A leucine sits on a loop of our target, just beyond a proline and a tyrosine, and the CDR2 of our starting nanobody gathers around it. The target is chloroplast translation initiation factor IF-1 from Cupressales. Every structure and verdict on binding here is computed rather than measured.

Here is the target: MNKKNYIIVEGLVTEAFPNGMFTVHLDNGEDVLTCISGKIRYKSIRILRGDRVKVELTPYDLRKGRIIFRCPPKSINGYDDDADVIF

And here is the starting nanobody: EVQLVESGGGLVQPGRSLTLSCAASGFTFSTSTFGWYRQAPGKQRELVAAIDRVRSVTADSVKGRFTISRDNAKNSIYLQMNSLRPEDTALYYCARFEKDESGGEFDYWGQGTQVTVSS

A model of the two together, with the target as the first chain:
Amino acid sequence: MNKKNYIIVEGLVTEAFPNGMFTVHLDNGEDVLTCISGKIRYKSIRILRGDRVKVELTPYDLRKGRIIFRCPPKSINGYDDDADVIF
Amino acid sequence: EVQLVESGGGLVQPGRSLTLSCAASGFTFSTSTFGWYRQAPGKQRELVAAIDRVRSVTADSVKGRFTISRDNAKNSIYLQMNSLRPEDTALYYCARFEKDESGGEFDYWGQGTQVTVSS
Repeated sequence: MNKKNYIIVEGLVTEAFPNGMFTVHLDNGEDVLTCISGKIRYKSIRILRGDRVKVELTPYDLRKGRIIFRCPPKSINGYDDDADVIF
Repeated sequence: EVQLVESGGGLVQPGRSLTLSCAASGFTFSTSTFGWYRQAPGKQRELVAAIDRVRSVTADSVKGRFTISRDNAKNSIYLQMNSLRPEDTALYYCARFEKDESGGEFDYWGQGTQVTVSS
């Protein structure tokens, strides 16, 4: 699958909703409404308020995105996320 | 009819700044979504910033260093690039993004402007 025209931005999950949607406060200061990607769901990765995540956005609708990666804790020694989704 | 003309590229030393400009014509500017791609030789094209009518975003690869802006009165889009690094060397394209009534997604871009960051 060729991914074109996506922009990947890191942010903080600030709300989690019962319908499986999340508000992410992007590091650029914008809030976006997101769902999880199929790979996140397939790997049974739980997304919670307070998690740092990477969100893919399309320029055709910058108000919505898809969580594609749950970032590791800030201090990382020996943590390897290469087994997860890579851009 | 749609025209996007990039300018402002050049050769700069690492750590320096450049501002790229894009003059747009042939469509309604104020409601359009724009972005900046870059492409280095042998690499895939990367969308580094996008801006619509009310919000802008930058890719995490250039977070804190690049800022996209627009001036609707001048039909112009800008990319402020600070703290430039050799890996920012690329051909930079201004792009317009369009979605038709059927959900078809189209992008238009110009010829690009070269940015070279070298010691």

We number sequentially along each chain, with no antibody scheme, which makes that leucine L62. Binder A50, D52 and R55 lie against it. Binder F97 and E105, in CDR3, meet target Y60, while binder L47, V57 and A59 cover target I7, on a strand. This design is our first running best.

## Variant 1

We begin with A50L and T58L in CDR2 and F97V in CDR3, which together are expected to hurt. Before, A50 rests on target L62, T58 grazes the I7 strand, and F97 covers target P59 and Y60. Afterward, the nanobody cannot be placed with confidence. Crowding at 50 or lost coverage at 97 could be responsible.

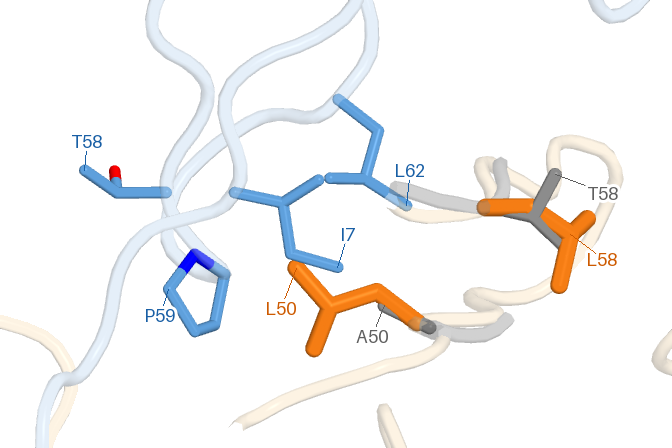
A50L and T58L near target I7, T58, P59 and L62, with old side chains gray, new ones orange and target residues blue. In every panel, a dashed line is a polar contact in that particular model; a bond that most other predictions lack is treated as absent in the text.

## Variant 2

A50V, T58L and E105Y are expected to make little difference. Valine at 50 reaches target I7 and P59 as well as L62, leucine at 58 still only skims the strand, and tyrosine at 105 adds target M1 to Y60. Polar contacts appear elsewhere too, yet all this extra contact brings no clear predicted gain. We keep the starting design.

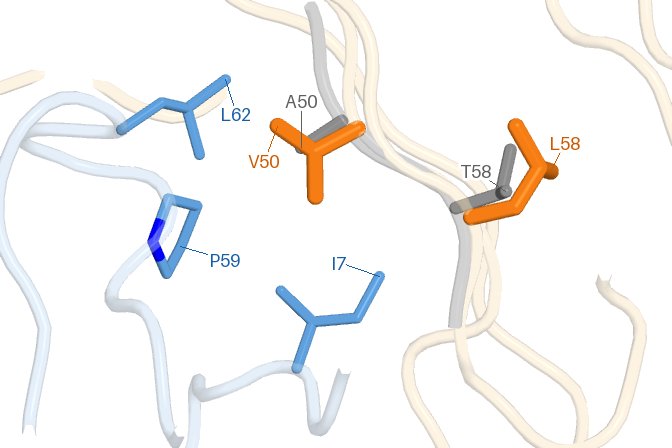
A50V and T58L beside target I7, P59 and L62.

## Variant 3

On its own, D52W in CDR2 is expected to hurt. The aspartate lies against target L62, whereas the tryptophan version has no reliable pose. Perhaps the ring is too bulky, or the negative charge is missed so near target R63.

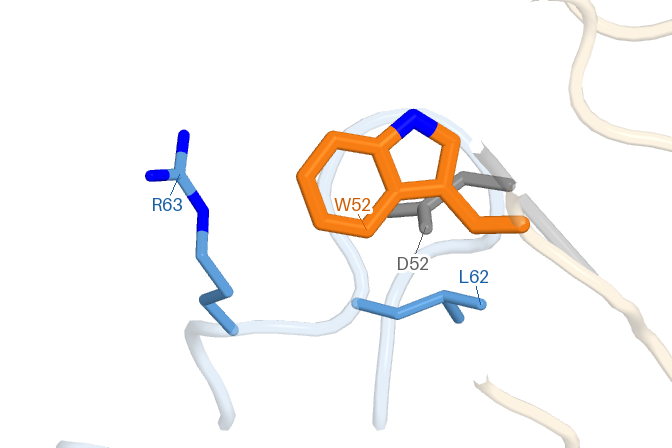
D52W with target L62 and R63.

## Variant 4

With E101P in CDR3, expected binding stays about level. Neither glutamate nor proline makes lasting contact with the target, which may be why even a backbone-restricting residue is tolerated. We leave it behind.

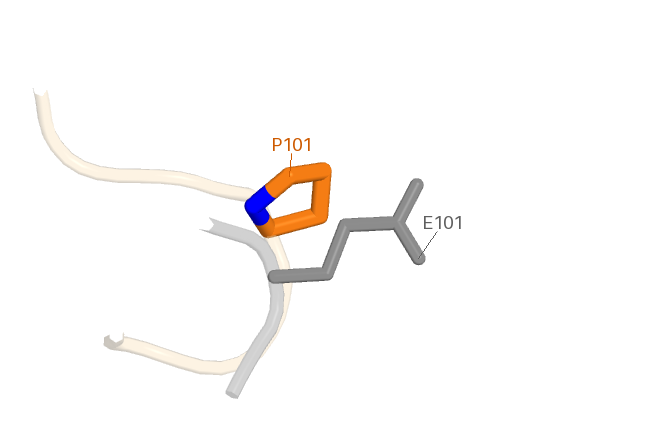
E101P, with no target residue near enough to draw.

## Variant 5

Now combine S56W in CDR2 with F97S and F106V in CDR3: this is expected to hurt badly. Originally, the backbone of S56 hydrogen-bonds to target N28, F97 lies on target P59 and Y60, and F106 brushes that same tyrosine. No convincing complex emerges. Stripping aromatic rings from around Y60 is a plausible cause, though the new tryptophan may contribute.

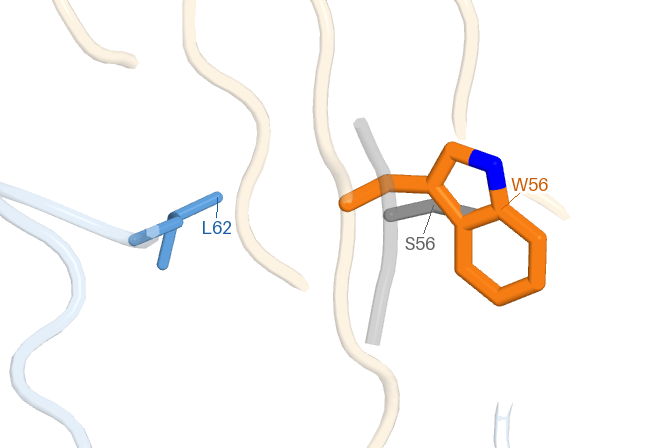
S56W near target L62.

## Variant 6

D52L, V57Y and E105N are expected to hurt a great deal. The old residues touch different parts of the target: D52 meets L62, V57 meets I7 and L57, and E105 meets Y60. Tyrosine might overfill the valine's space, but the new pose is uncertain and we cannot divide the blame.

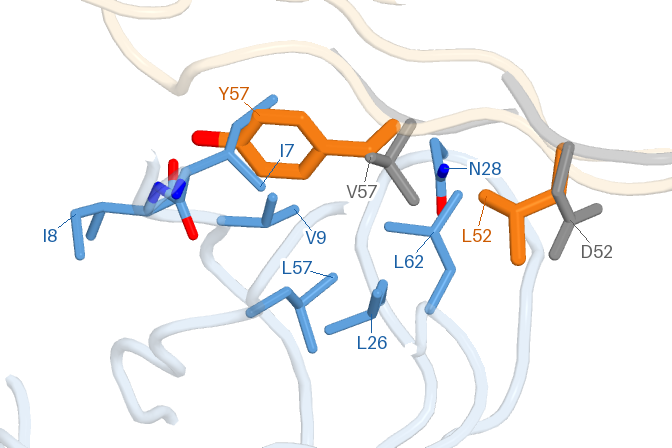
V57Y and D52L, laid onto the earlier pose, among target I7, V9, L57 and L62.

## Variant 7

Put T33W in CDR1 alongside D52W and T58Y, and the set is expected to hurt severely. Threonines that only graze target P59 and the I7 strand become large aromatics, and the binding position is no longer clear. We have seen D52W do predicted harm alone, so it is a likely contributor.

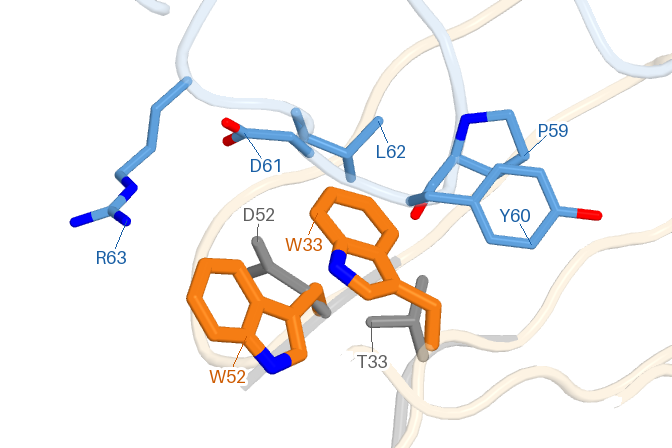
D52W and T33W, overlaid on the earlier pose, along target P59 through R63.

## Variant 8

I51V, V57N and A59I, all in CDR2, are expected to hurt greatly. I51 has only a glancing contact with target L62, but V57 and A59 both sit on target I7. Without a dependable new pose, we can only infer that polar asparagine suits this greasy surface poorly, or that isoleucine outgrows the alanine's place.

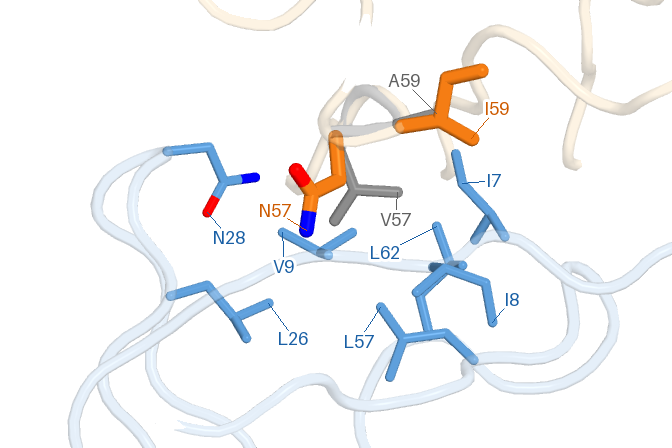
V57N and A59I, placed on the earlier pose, near target I7, V9, L57 and L62.

## Variant 9

V57M alone is expected to be roughly neutral. Methionine keeps target L57 and trades I7 for L26, E30 and L62. A flexible hydrophobic chain apparently finds a comparable fit, and valine stays in the running best.

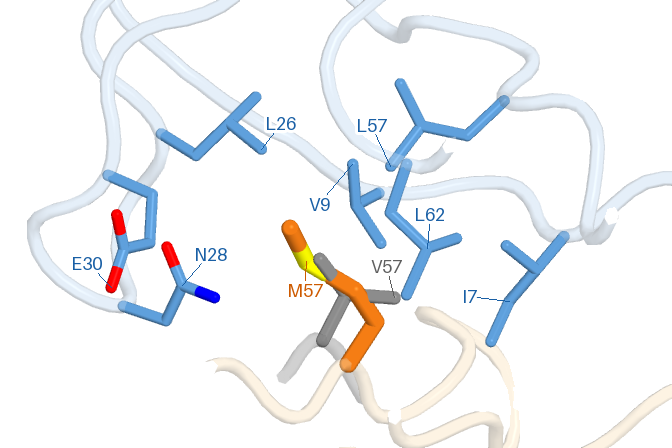
V57M among target I7, L26, E30, L57 and L62.

## Variant 10

The single substitution F97N is expected to hurt sharply. Phenylalanine offers a broad nonpolar face to the rings of target P59 and Y60. With small, polar asparagine there, no trustworthy pose remains. Nothing else changes, so this is good reason to think the ring helps anchor CDR3.

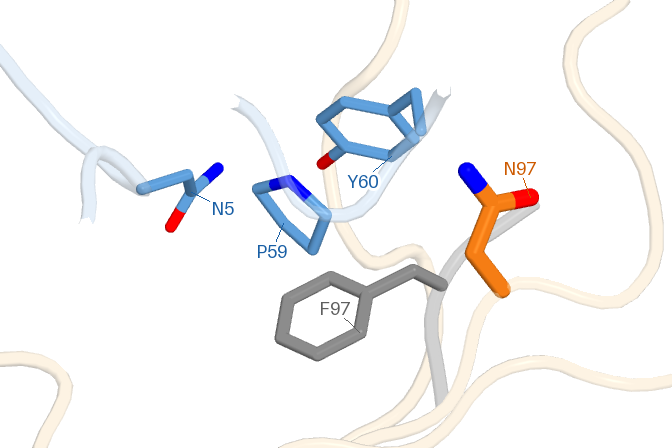
F97N, superimposed on the earlier pose, with target N5, P59 and Y60.

## Variant 11

Back in CDR2, D52I, T58R and A59V are expected to hurt substantially. D52 leans on target L62, A59 leans on target I7, and T58 skims the strand. All become larger, and the placement turns doubtful. Crowding or the shift toward positive charge could explain it.

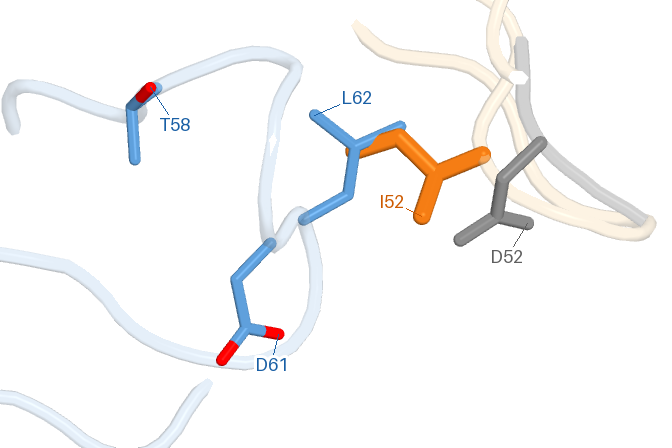
D52I, laid onto the earlier pose, beside target T58, D61 and L62.

## Variant 12

T58Y in CDR2, with E101S and D107E in CDR3, is expected to help. The direct contacts hardly explain why. Position 58 still only grazes target I7, 101 stays clear, and 107 moves its light contacts from target N5 and Y60 to K4, Y6 and Y60.

Elsewhere, binder T33 settles onto target P59 and L62, binder Q44 hydrogen-bonds to target N5, and binder D60 loses its backbone bond with target I8. The nanobody may be seating itself differently. All three substitutions enter the running best.

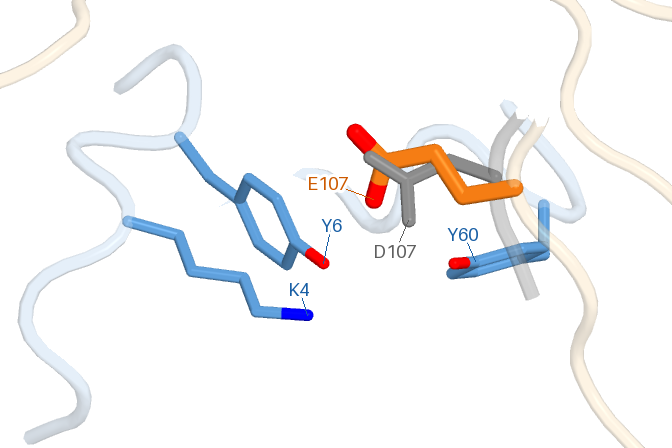
D107E near target K4, Y6 and Y60, with the old binder laid onto the new pose.

## Variant 13

On that background, A50K, V57G and F106W are expected to hurt badly. A50 adjoins target L62, V57 now spans target I7, L57 and L62, and F106 brushes target Y60. The new complex is unresolved, but adding charge beside a leucine and deleting a hydrophobic side chain both look costly.

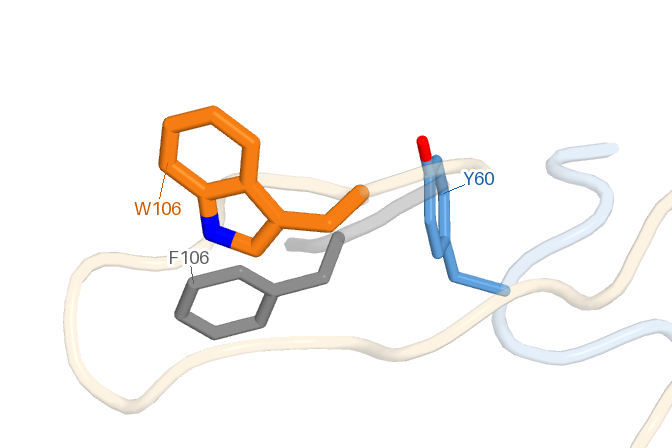
F106W, overlaid on the earlier pose, beside target Y60.

## Variant 14

Next come D52M, V57W and E98W, a combination expected to hurt severely. D52 and V57 both contact target L62, while E98 in CDR3 just reaches target Y60. Their replacements yield no credible pose, possibly because the site cannot accommodate so much bulk.

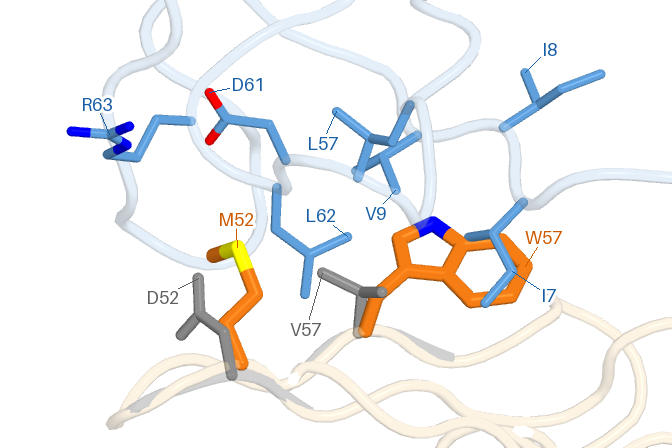
V57W and D52M, placed on the earlier pose, near target I7, L57, L62 and R63.

## Variant 15

Within CDR3, E98D, F106V and E107R are expected to hurt greatly. Each original residue lightly touches target Y60, and E107 also grazes target K4 and Y6. Reversing a charge near that lysine could cause repulsion, although we have neither a firm pose nor an isolated substitution to confirm it.

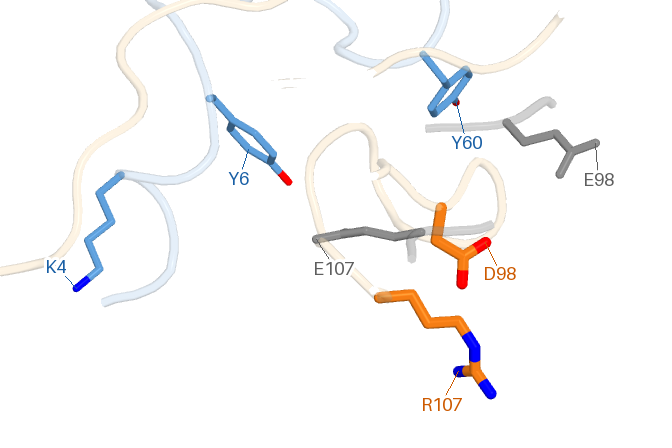
E107R and E98D with target K4, Y6 and Y60.

## Variant 16

V54T, a lone substitution in CDR2, is expected to help. Valine has no persistent target contact, while threonine just reaches target E30. It keeps a similar shape and adds a hydroxyl, which may suit this polar edge, though such faint contact is a thin explanation. We carry T54 forward.

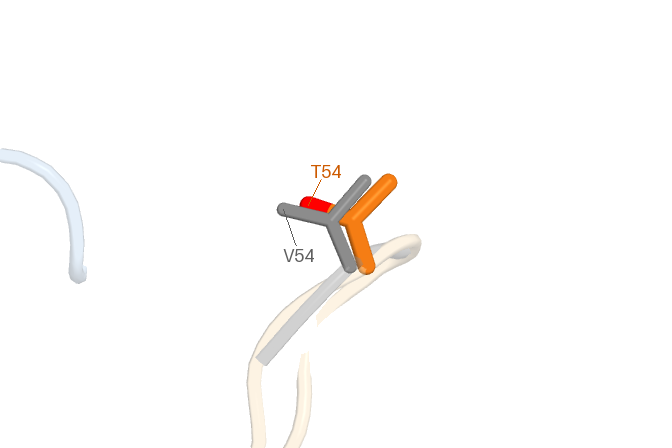
V54T, with no target residue within drawing distance.

## Variant 17

Taken together, S32A in CDR1, R55M in CDR2 and F106I in CDR3 are expected to help. Methionine preserves the packing on target E30, L62 and R63, while giving up arginine's salt bridge to E30 and hydrogen bonds to the target backbone. Those polar bonds therefore seem dispensable here. Position 32 stays off the target, and 106 still skims target Y60.

In the framework, Y37 gains packing and a hydrogen bond with target N5, and Q44 meets target K3. Meanwhile, binder L47 loses a backbone bond to target N5, and binder V57 leaves target L57. We cannot credit any one substitution, and all three join the running best.

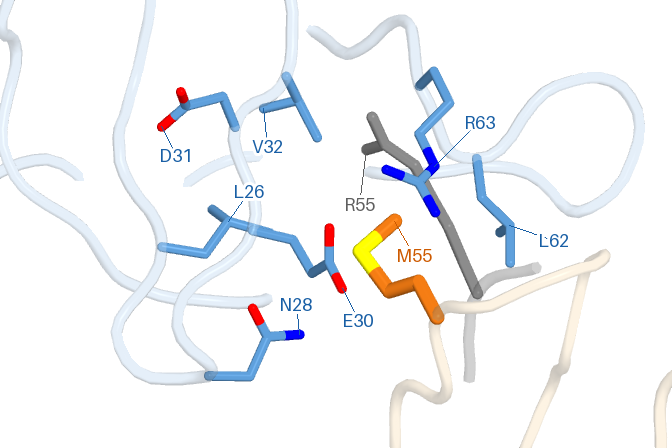
R55M among target E30, D31, L62 and R63.

## Variant 18

By itself, A59V in CDR2 is expected to hurt a great deal. Alanine now only grazes target I7, and valine holds no steady contact at all. Farther away, binder Y37 switches its hydrogen bond to the backbone of target N5, Q44 leaves target K3, and R45 loses a backbone bond with target K4. Despite new contacts from binder T33 and F97, the branched side chain seems to disturb how the framework sits.

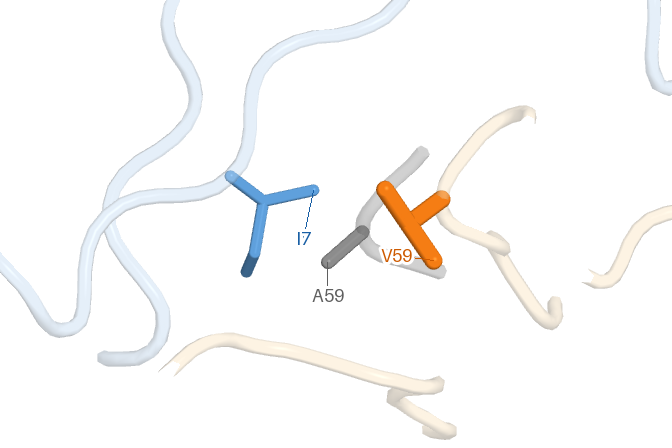
A59V beside target I7.

## Variant 19

A32S, T54V and M55R restore earlier residues, and together they are expected to hurt sharply. In the running best, T54 hydrogen-bonds to target R63, which valine's side chain cannot do. Arginine at 55 covers the same target residues as methionine, and 32 remains out of contact. The pose shifts, and binder Q44 comes off target K3 and K4. Losing the hydroxyl probably contributes, given variant 16. We keep the running best.

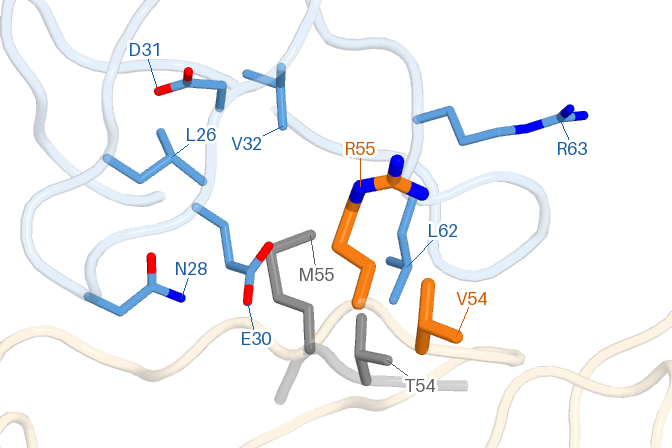
M55R and T54V near target E30, D31, L62 and R63.

## What the target wants

Our overall best is variant 17, carrying S32A, V54T, R55M, T58Y, E101S, F106I and D107E. Its interface is confidently modelled, and it is predicted to bind far better than the start.

Here is its sequence: EVQLVESGGGLVQPGRSLTLSCAASGFTFSTATFGWYRQAPGKQRELVAAIDRTMSVYADSVKGRFTISRDNAKNSIYLQMNSLRPEDTALYYCARFEKDSSGGEIEYWGQGTQVTVSS

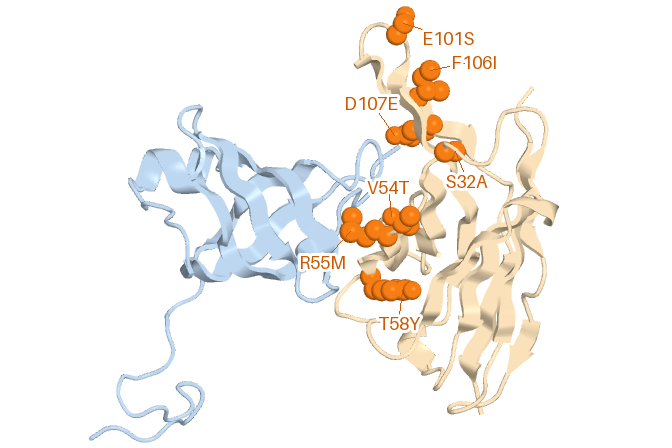
The whole final complex, with the target pale blue, the binder pale orange and side chains that differ from the start as orange spheres.

So what do the predictions favor? At the center, they favor closely fitted nonpolar contact. Binder T33, A50, M55 and V57 surround target L62, binder L47 and V57 cover target I7, and the aromatic F97 lies on target P59 and Y60. Position 50 appears to suit a small hydrophobic side chain, and 57 accepts valine or methionine.

Around that center, they favor matching polar groups. Binder D52 forms a salt bridge with target R63, and T54 hydrogen-bonds to the same arginine. Binder E107 pairs with target K3 and hydrogen-bonds to target Y60. The framework takes part too, holding the target's N-terminal stretch through Y37, Q44 to L47, and W109.

The clearest things to avoid, each tested alone, are tryptophan at 52, valine at 59 and asparagine at 97. Lysine at 50, arginine at 107, and aromatic, polar or absent side chains at 57 are also suspect, though they appear only in combinations. For this target, the predictions favor keeping 97 aromatic, 59 small, 55 and 57 hydrophobic, 52 and 107 acidic, and a hydroxyl at 54.